# Side-chain chemistry at the interface of a minibinder with YncA

A tryptophan, set in a helix with tyrosines nearby, marks the site examined here on the L-amino acid N-acyltransferase YncA from Halobacillus. Its partner is a 68-residue minibinder. Every effect reported rests on a model of the interface, so structures and outcomes alike are computed, not measured.

Target sequence: MKIRKAKPEDVPAIAKVHVDAWLETYRGIVPDPYLNRLSYKKRERLWEENIKKYNISVIETEEDGVFGFATWDGGSSGGEYDSELSSLYILKKYHRQGAGRLLLSSTFRELKERGHRNLVVKVLSENPARYFYEKMGAEKVEEVSISVEGKRIMETIYSWKIDGREY

Starting binder: MREREEIIEGMLEFLRRREGYSDEELEEARRKMRRMSDEAFEILQEIRIDLLLGVPGAAEKIREFLRR

Folding the sequences together gives this model.
Amino acid sequence: MKIRKAKPEDVPAIAKVHVDAWLETYRGIVPDPYLNRLSYKKRERLWEENIKKYNISVIETEEDGVFGFATWDGGSSGGEYDSELSSLYILKKYHRQGAGRLLLSSTFRELKERGHRNLVVKVLSENPARYFYEKMGAEKVEEVSISVEGKRIMETIYSWKIDGREY
Amino acid sequence: MREREEIIEGMLEFLRRREGYSDEELEEARRKMRRMSDEAFEILQEIRIDLLLGVPGAAEKIREFLRR
């Protein structure tokens, strides 16, 4: 498996991974009507625009192509954290094979090269991906309750210091 | 109507906390959300979930949607 910067031709694959990973992850956590309206075509249009503006890394195999991606933003407002991992999604078929660690480590390397000192990630507390972040050494900063269409959803905020440590 | 009002209040709380909306911005958002069609309100709630789940650009889309 190989990591590289996303290219415009990756947009259909990124959109597919995005939709499929959300359906695999958020069923039972976010409202079903929202998930039922997800569209590969709408997500392609979103990523056509976003690929021009945001940092995106992809992970791929020769057999299946792109099966995961990560995005990060070095401009978190509020001043406490100087970067945020906005997305990290890997298709369930490829879970527990080290792909998440590779994507996260690549993200840390890029942020360190740019002089960033910390990284935050926000994750729904019911999303099991939070345990991956804990395994990778993230420290829990906060839990918040958020009201979404009448449902209380818990969110956990994690952070890392970017100090040259390998994960 | 009452169901929409409850959703509006939850969204205003979210916008204040997550996006730092001022009291004036929240009041404008409230007025807009009360007047928009059911269809528009549903689209706005979809963008709100995108923002919650880290979709790049969602915060700006919400501001644009509420600006009109």

Each round mutates the template, meaning the best design so far. Mutated residues always belong to the binder, and the residues they contact belong to the target.

## Round 1: serine in place of Gly10, valine in place of Glu42, phenylalanine in place of Arg48

Gly10, in helix 1, grazes the target's Ser147. In helix 3, Glu42 forms a salt bridge with Arg37, while Arg48 hydrogen-bonds to the Ser147 backbone and rests against Val148. With these mutations installed, the binder is predicted to prove equivalent, and the template stays.

The pose shifts: Ser10 now bonds to the Ser147 backbone, Phe48 meets Ile146, and Val42 loses the salt bridge. Gains and losses plausibly cancel.

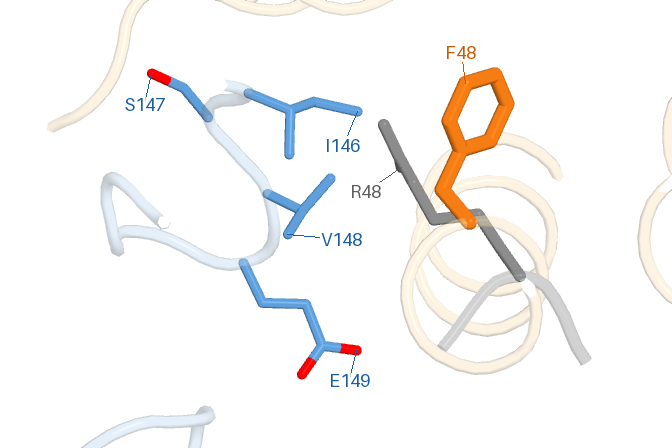
Phenylalanine in place of Arg48 beside target residues Ile146 to Glu149, with the old side chain gray, the new one orange and the target's residues blue. Here and below, any dashes link polar atoms that lie close in one sampled model; a bond that most other predictions lack is treated as absent in the text.

## Round 2: phenylalanine in place of Ile7, glutamine in place of Arg18, asparagine in place of Asp50

In helix 1, Ile7 lies against the target's Glu149 and Arg18 pairs with Glu155. Asp50, in helix 3, hydrogen-bonds to Tyr34 and pairs with Arg43. The variant's predicted affinity is far lower, and it is discarded.

Phe7 moves to Val148, Gln18 only brushes Lys122, and Asn50 keeps just a hydrogen bond to Arg43. Removing two salt bridges together may account for the decline.

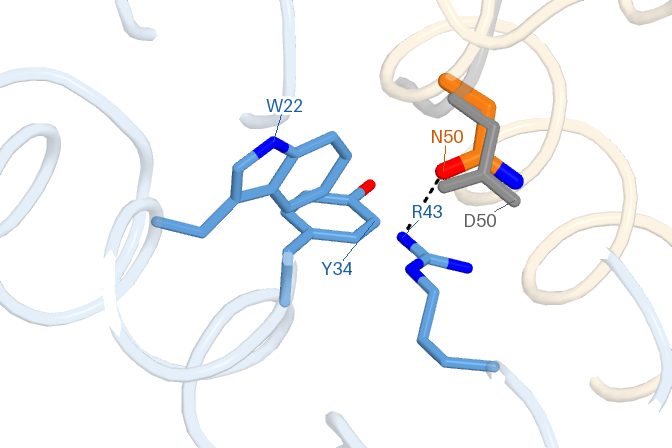
Asparagine in place of Asp50, with the target's Trp22, Tyr34 and Arg43.

## Round 3: glutamine in place of Arg48

Arg48 contacts the target's Ser147 backbone and Val148. The modelled interface is likely on a par with the template's, which is retained.

Gln48 preserves the backbone hydrogen bond without the Val148 contact, suggesting that arginine's charge and length are dispensable here.

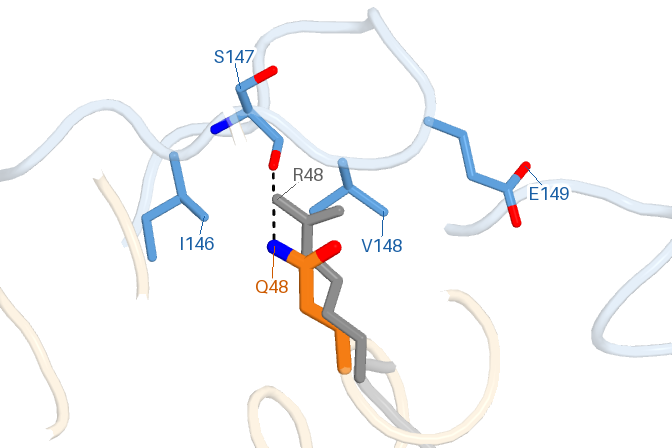
Glutamine in place of Arg48, with target residues Ile146 to Glu149.

## Round 4: aspartate in place of Glu46

Glu46, in helix 3, rests against the target's Tyr34 and Arg37 and forms a salt bridge with the latter. Relative to the template, the mutation strengthens the predicted association and is carried forward.

Asp46 keeps the salt bridge and the Tyr34 contact, although it sits near the like-charged Glu149. A shorter side chain may hold the same ion pair at less cost in flexibility.

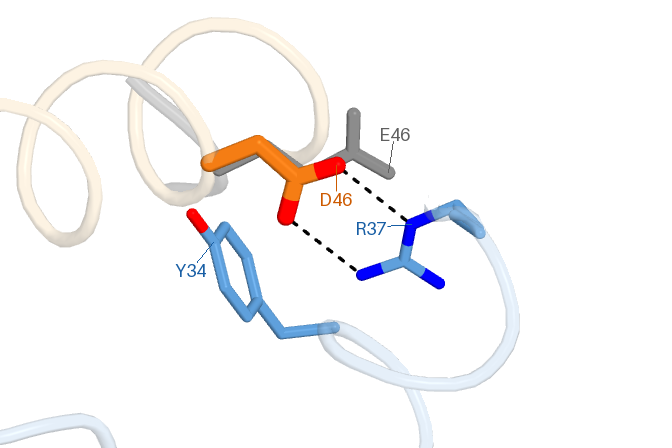
Aspartate in place of Glu46, with the target's Tyr34 and Arg37.

## Round 5: glutamine in place of Glu6, lysine in place of Glu42, aspartate in place of Gly54

Glu6, in helix 1, grazes the target's Gly150, and Glu42 pairs with Arg37. Gly54, in the loop after helix 3, skims Ser86 and Ser87. In a word, the prediction is worse, and the template stands.

Gln6 has no steady partner, Lys42 loses the salt bridge, and Asp54 meets Ser86 close to the acidic Glu84. Repulsion may contribute, but no single mutation can be blamed.

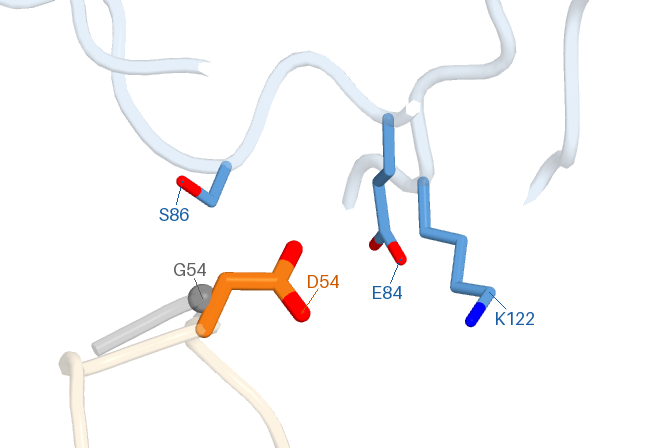
Aspartate in place of Gly54, with the target's Glu84, Ser86 and Lys122.

## Round 6: tryptophan in place of Arg18, isoleucine in place of Leu53, tyrosine in place of Lys61

Arg18 pairs with the target's Glu155 and leans on Lys122. Leu53, in helix 3, nestles against Trp22, Tyr26 and Leu124, while Lys61, in helix 4, brushes Glu49. With these mutations installed, the binder is expected to prove far inferior, and none is kept.

The model finds no reliable placement, so new contacts cannot be described. A lost salt bridge or a poorly fitting isoleucine could each be responsible.

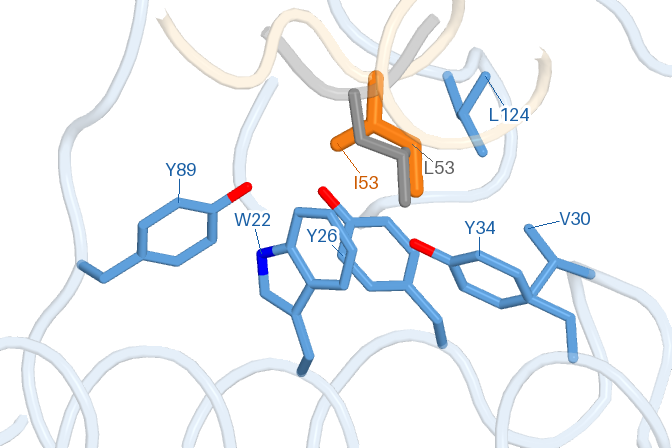
Isoleucine in place of Leu53, with the target's Trp22, Tyr26, Tyr89 and Leu124.

## Round 7: aspartate in place of Glu5, arginine in place of Glu42, glutamine in place of Arg48

Glu5, in helix 1, has no steady partner. Glu42 pairs with the target's Arg37, and Arg48 bonds to the Ser147 backbone. The variant's predicted affinity is higher, and it becomes the template.

Asp5 remains free, Gln48 keeps the backbone bond, and Arg42 lies against Arg37 despite their shared charge. Elsewhere, the binder's Gln45 gains Glu149, and its Pro56 packs against Leu46 and Asn50. Since Gln48 alone was neutral earlier and a salt bridge is given up, the contacts do not readily explain the gain.

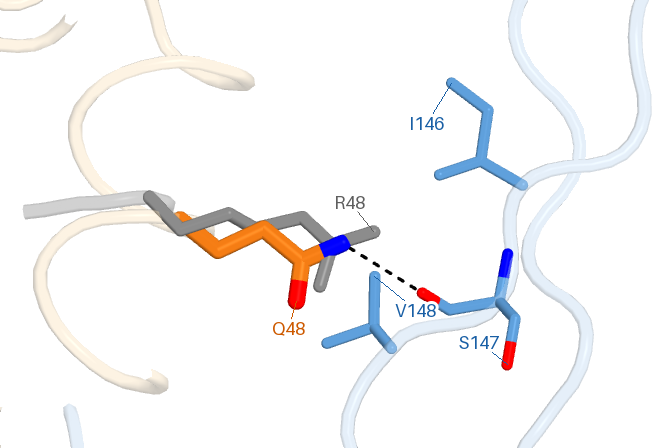
Glutamine in place of Arg48, with the target's Ile146, Ser147 and Val148.

## Round 8: serine in place of Met1, lysine in place of Glu13, methionine in place of Val55

Met1, at the terminus, has no steady partner, while Glu13, in helix 1, pairs with the target's Arg152. Val55, in the loop after helix 3, touches Trp22 and Leu46. The modelled interface is likely better than the template's, and all three mutations are adopted.

Ser1 and Lys13 make no lasting contact, but Met55 reaches His18 and Trp47 as well as Trp22 and Leu46. Its long, flexible side chain plausibly fills this aromatic patch better, although its contribution is not isolated.

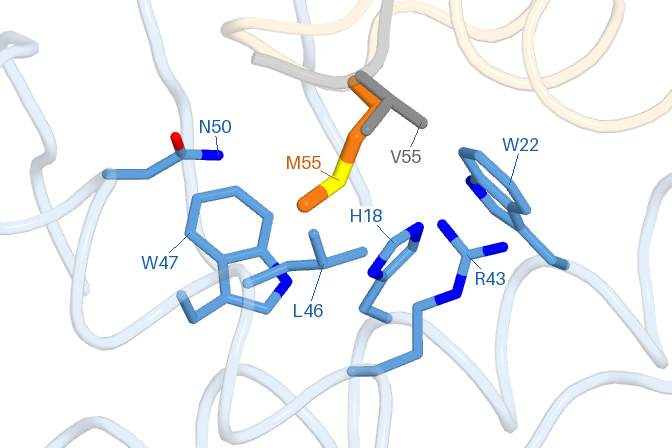
Methionine in place of Val55, with the target's His18, Trp22, Leu46 and Trp47.

## Round 9: glutamate in place of Gly54

Gly54 now hydrogen-bonds through its backbone to the target's Ser87. Relative to the template, the mutation leaves the predicted association essentially unaltered and is not kept.

Glu54 trades that bond for packing against Ser86, close to Glu84. An acid is evidently tolerated here, which cautions against blaming charge alone for round 5.

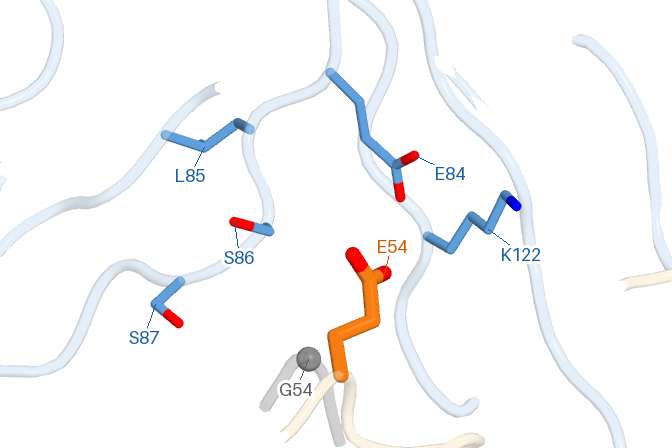
Glutamate in place of Gly54, with target residues Glu84 to Ser87 and Lys122.

## Round 10: glutamine in place of Met55

Met55 lies among the target's His18, Trp22, Leu46 and Trp47. In a word, the prediction is neutral, and methionine stays.

Gln55 retains His18 and Leu46, loses both tryptophans and hydrogen-bonds to Arg43. The polar bond may compensate for the lost packing, so reach perhaps matters more than hydrophobicity.

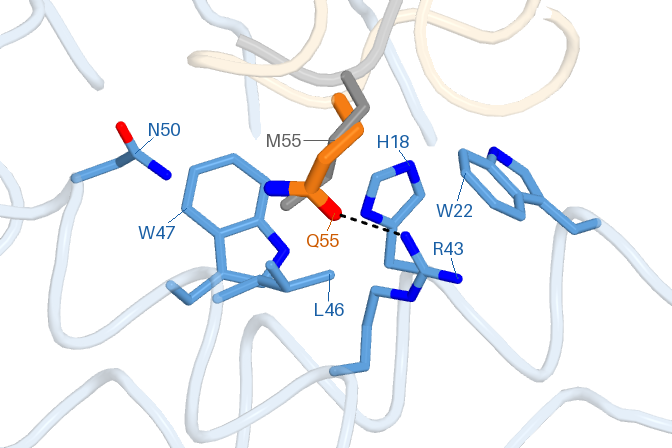
Glutamine in place of Met55, with the target's His18, Trp22, Arg43 and Leu46.

## Round 11: glutamine in place of Gly54

Gly54 contributes its backbone bond to the target's Ser87. With glutamine installed, the binder is predicted to prove equivalent, and the template is unchanged.

Gln54 packs against Ser86 and hydrogen-bonds to Glu84, but the Ser87 bond and several contacts elsewhere lapse. As with glutamate, the side chain seems merely to exchange contacts.

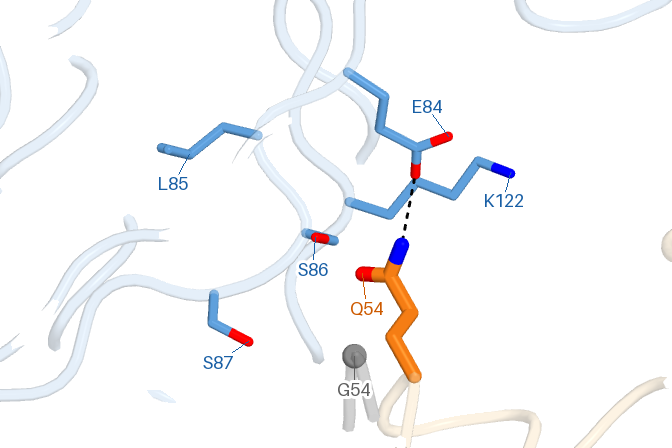
Glutamine in place of Gly54, with target residues Glu84 to Ser87 and Lys122.

## Round 12: tyrosine in place of Arg17, tryptophan in place of Ile49, leucine in place of Glu60

Arg17, in helix 1, pairs with the target's Glu142 and rests on Val144. Ile49, in helix 3, contacts Val30, Pro31, Tyr34 and Val148, while Glu60, in helix 4, skims Lys53 and Tyr54. The variant's predicted affinity is similar, and it is not adopted.

Tyr17 keeps both partners, with a hydrogen bond replacing the salt bridge, and Leu60 has no steady contact. Trp49 adds Ile153 to the isoleucine's partners, so this hydrophobic surface apparently has room for extra bulk.

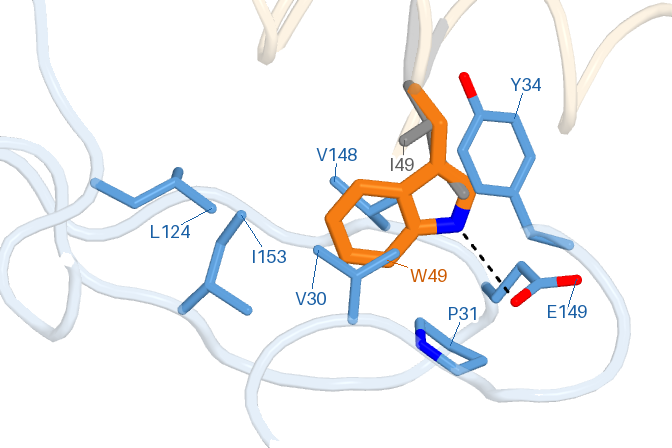
Tryptophan in place of Ile49, with the target's Val30, Pro31, Tyr34, Val148 and Ile153.

## Round 13: valine in place of Arg42, glutamate in place of Asp46, serine in place of Ile49

Arg42 lies against the target's Arg37, Asp46 engages Arg37 and Tyr34, and Ile49 covers Val30, Pro31, Tyr34 and Val148. The modelled interface is likely far worse than the template's, which is retained.

Val42 loses contact, Glu46 pairs with the target's Arg37 and Lys42, and Ser49 keeps only Tyr34. The small, polar serine probably leaves hydrophobic surface uncovered, and undoing the favorable mutation of round 4 may add to the cost.

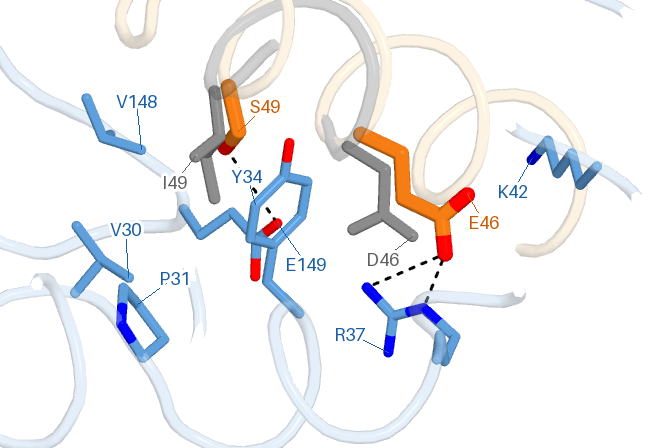
Serine in place of Ile49 and glutamate in place of Asp46, with the target's Val30, Pro31, Tyr34, Arg37 and Val148.

## Round 14: glutamate in place of Asp50, glutamine in place of Leu52, isoleucine in place of Leu53

In helix 3, Asp50 bonds to the target's Tyr34 and Arg43, and Leu52 touches Ile146. Leu53 contacts Trp22, Tyr26 and Leu124, with a backbone bond to Tyr89. Relative to the template, these mutations greatly weaken the predicted association and are dropped.

Glu50 keeps Tyr34 and meets Trp22 but loses Arg43. Gln52 sets a polar group against Ile146, and Ile53 retains its packing partners without the Tyr89 bond. Most contacts survive, so poorer fit is only a tentative explanation.

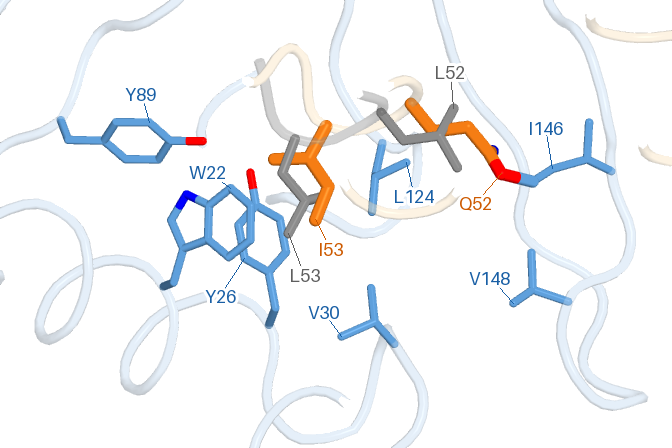
Isoleucine in place of Leu53 and glutamine in place of Leu52, with the target's Trp22, Tyr26, Tyr89, Leu124 and Ile146.

## Round 15: leucine in place of Arg17, leucine in place of Arg42, valine in place of Asp50

Arg17 engages the target's Glu142 and Val144, Arg42 rests against Arg37, and Asp50 bonds to Tyr34 and Arg43. The prediction, in short, is far worse, and the template stands.

No dependable pose emerges. The aliphatic side chains can form neither salt bridges nor hydrogen bonds, which probably leaves polar target groups without partners.

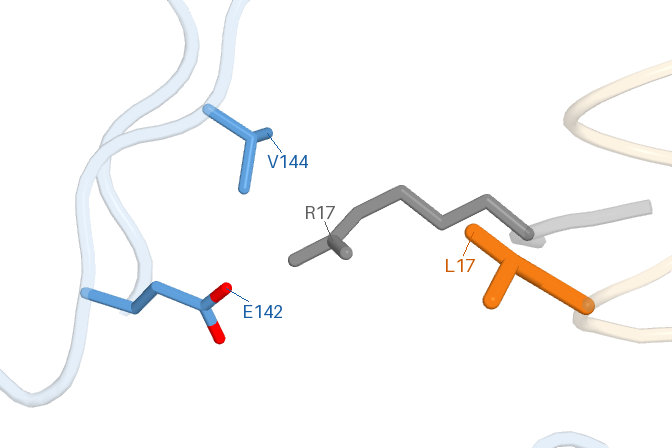
Leucine in place of Arg17, laid onto the earlier design's pose, with the target's Glu142 and Val144.

## Round 16: aspartate in place of Glu60

Glu60 only skims the target's Lys53 and Tyr54. With aspartate installed, the binder is expected to prove equivalent, and the template stays.

Asp60 just brushes Tyr54, consistent with a peripheral position that contributes little.

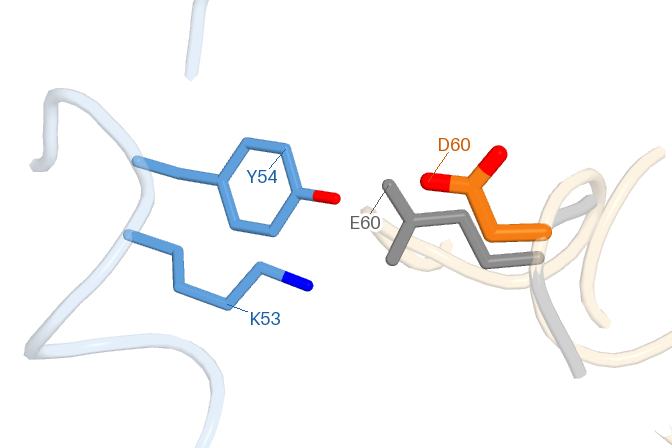
Aspartate in place of Glu60, with the target's Lys53 and Tyr54.

## The resulting design

The best design is the template from round 8, carrying Ser1, Asp5, Lys13, Arg42, Asp46, Gln48 and Met55. Its interface is confidently modelled, and it is predicted to bind far better than the starting design.

Final binder: SRERDEIIEGMLKFLRRREGYSDEELEEARRKMRRMSDEAFRILQDIQIDLLLGMPGAAEKIREFLRR

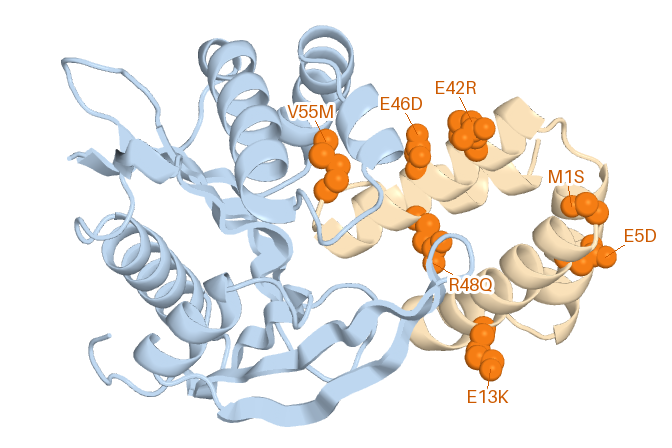
The final complex, with the target pale blue, the binder pale orange and side chains that differ from the start as orange spheres.

## What the predictions favor

The predictions favor an interface carried by helix 3 and the following loop. Binder position 49 suits a substantial hydrophobic residue, isoleucine or tryptophan, over the target's Val30, Pro31, Tyr34 and Val148. Leucines at 52 and 53 cover Ile146 and the Trp22, Tyr26 and Leu124 cluster. Position 55 suits a long side chain, methionine or glutamine, reaching His18 and Leu46, and the binder's Pro56 meets Trp47 and Tyr54.

Around this core, aspartates are favored at binder positions 46 and 50, facing the target's Arg37, Tyr34 and Arg43; Asp46 is the only improvement isolated by a single mutation. Position 48 accepts glutamine or arginine for bonding to the Ser147 backbone. In helix 1, arginine or tyrosine at 17 serves Glu142, and arginine at 18 serves Glu155. Positions 54 and 60 gain nothing from the residues tried.

The predictions discourage serine at 49, isoleucine at 53, and replacement of the binder's Arg18 or Asp50. Every variant with such a mutation fares far worse, though each carries other mutations that may share the blame.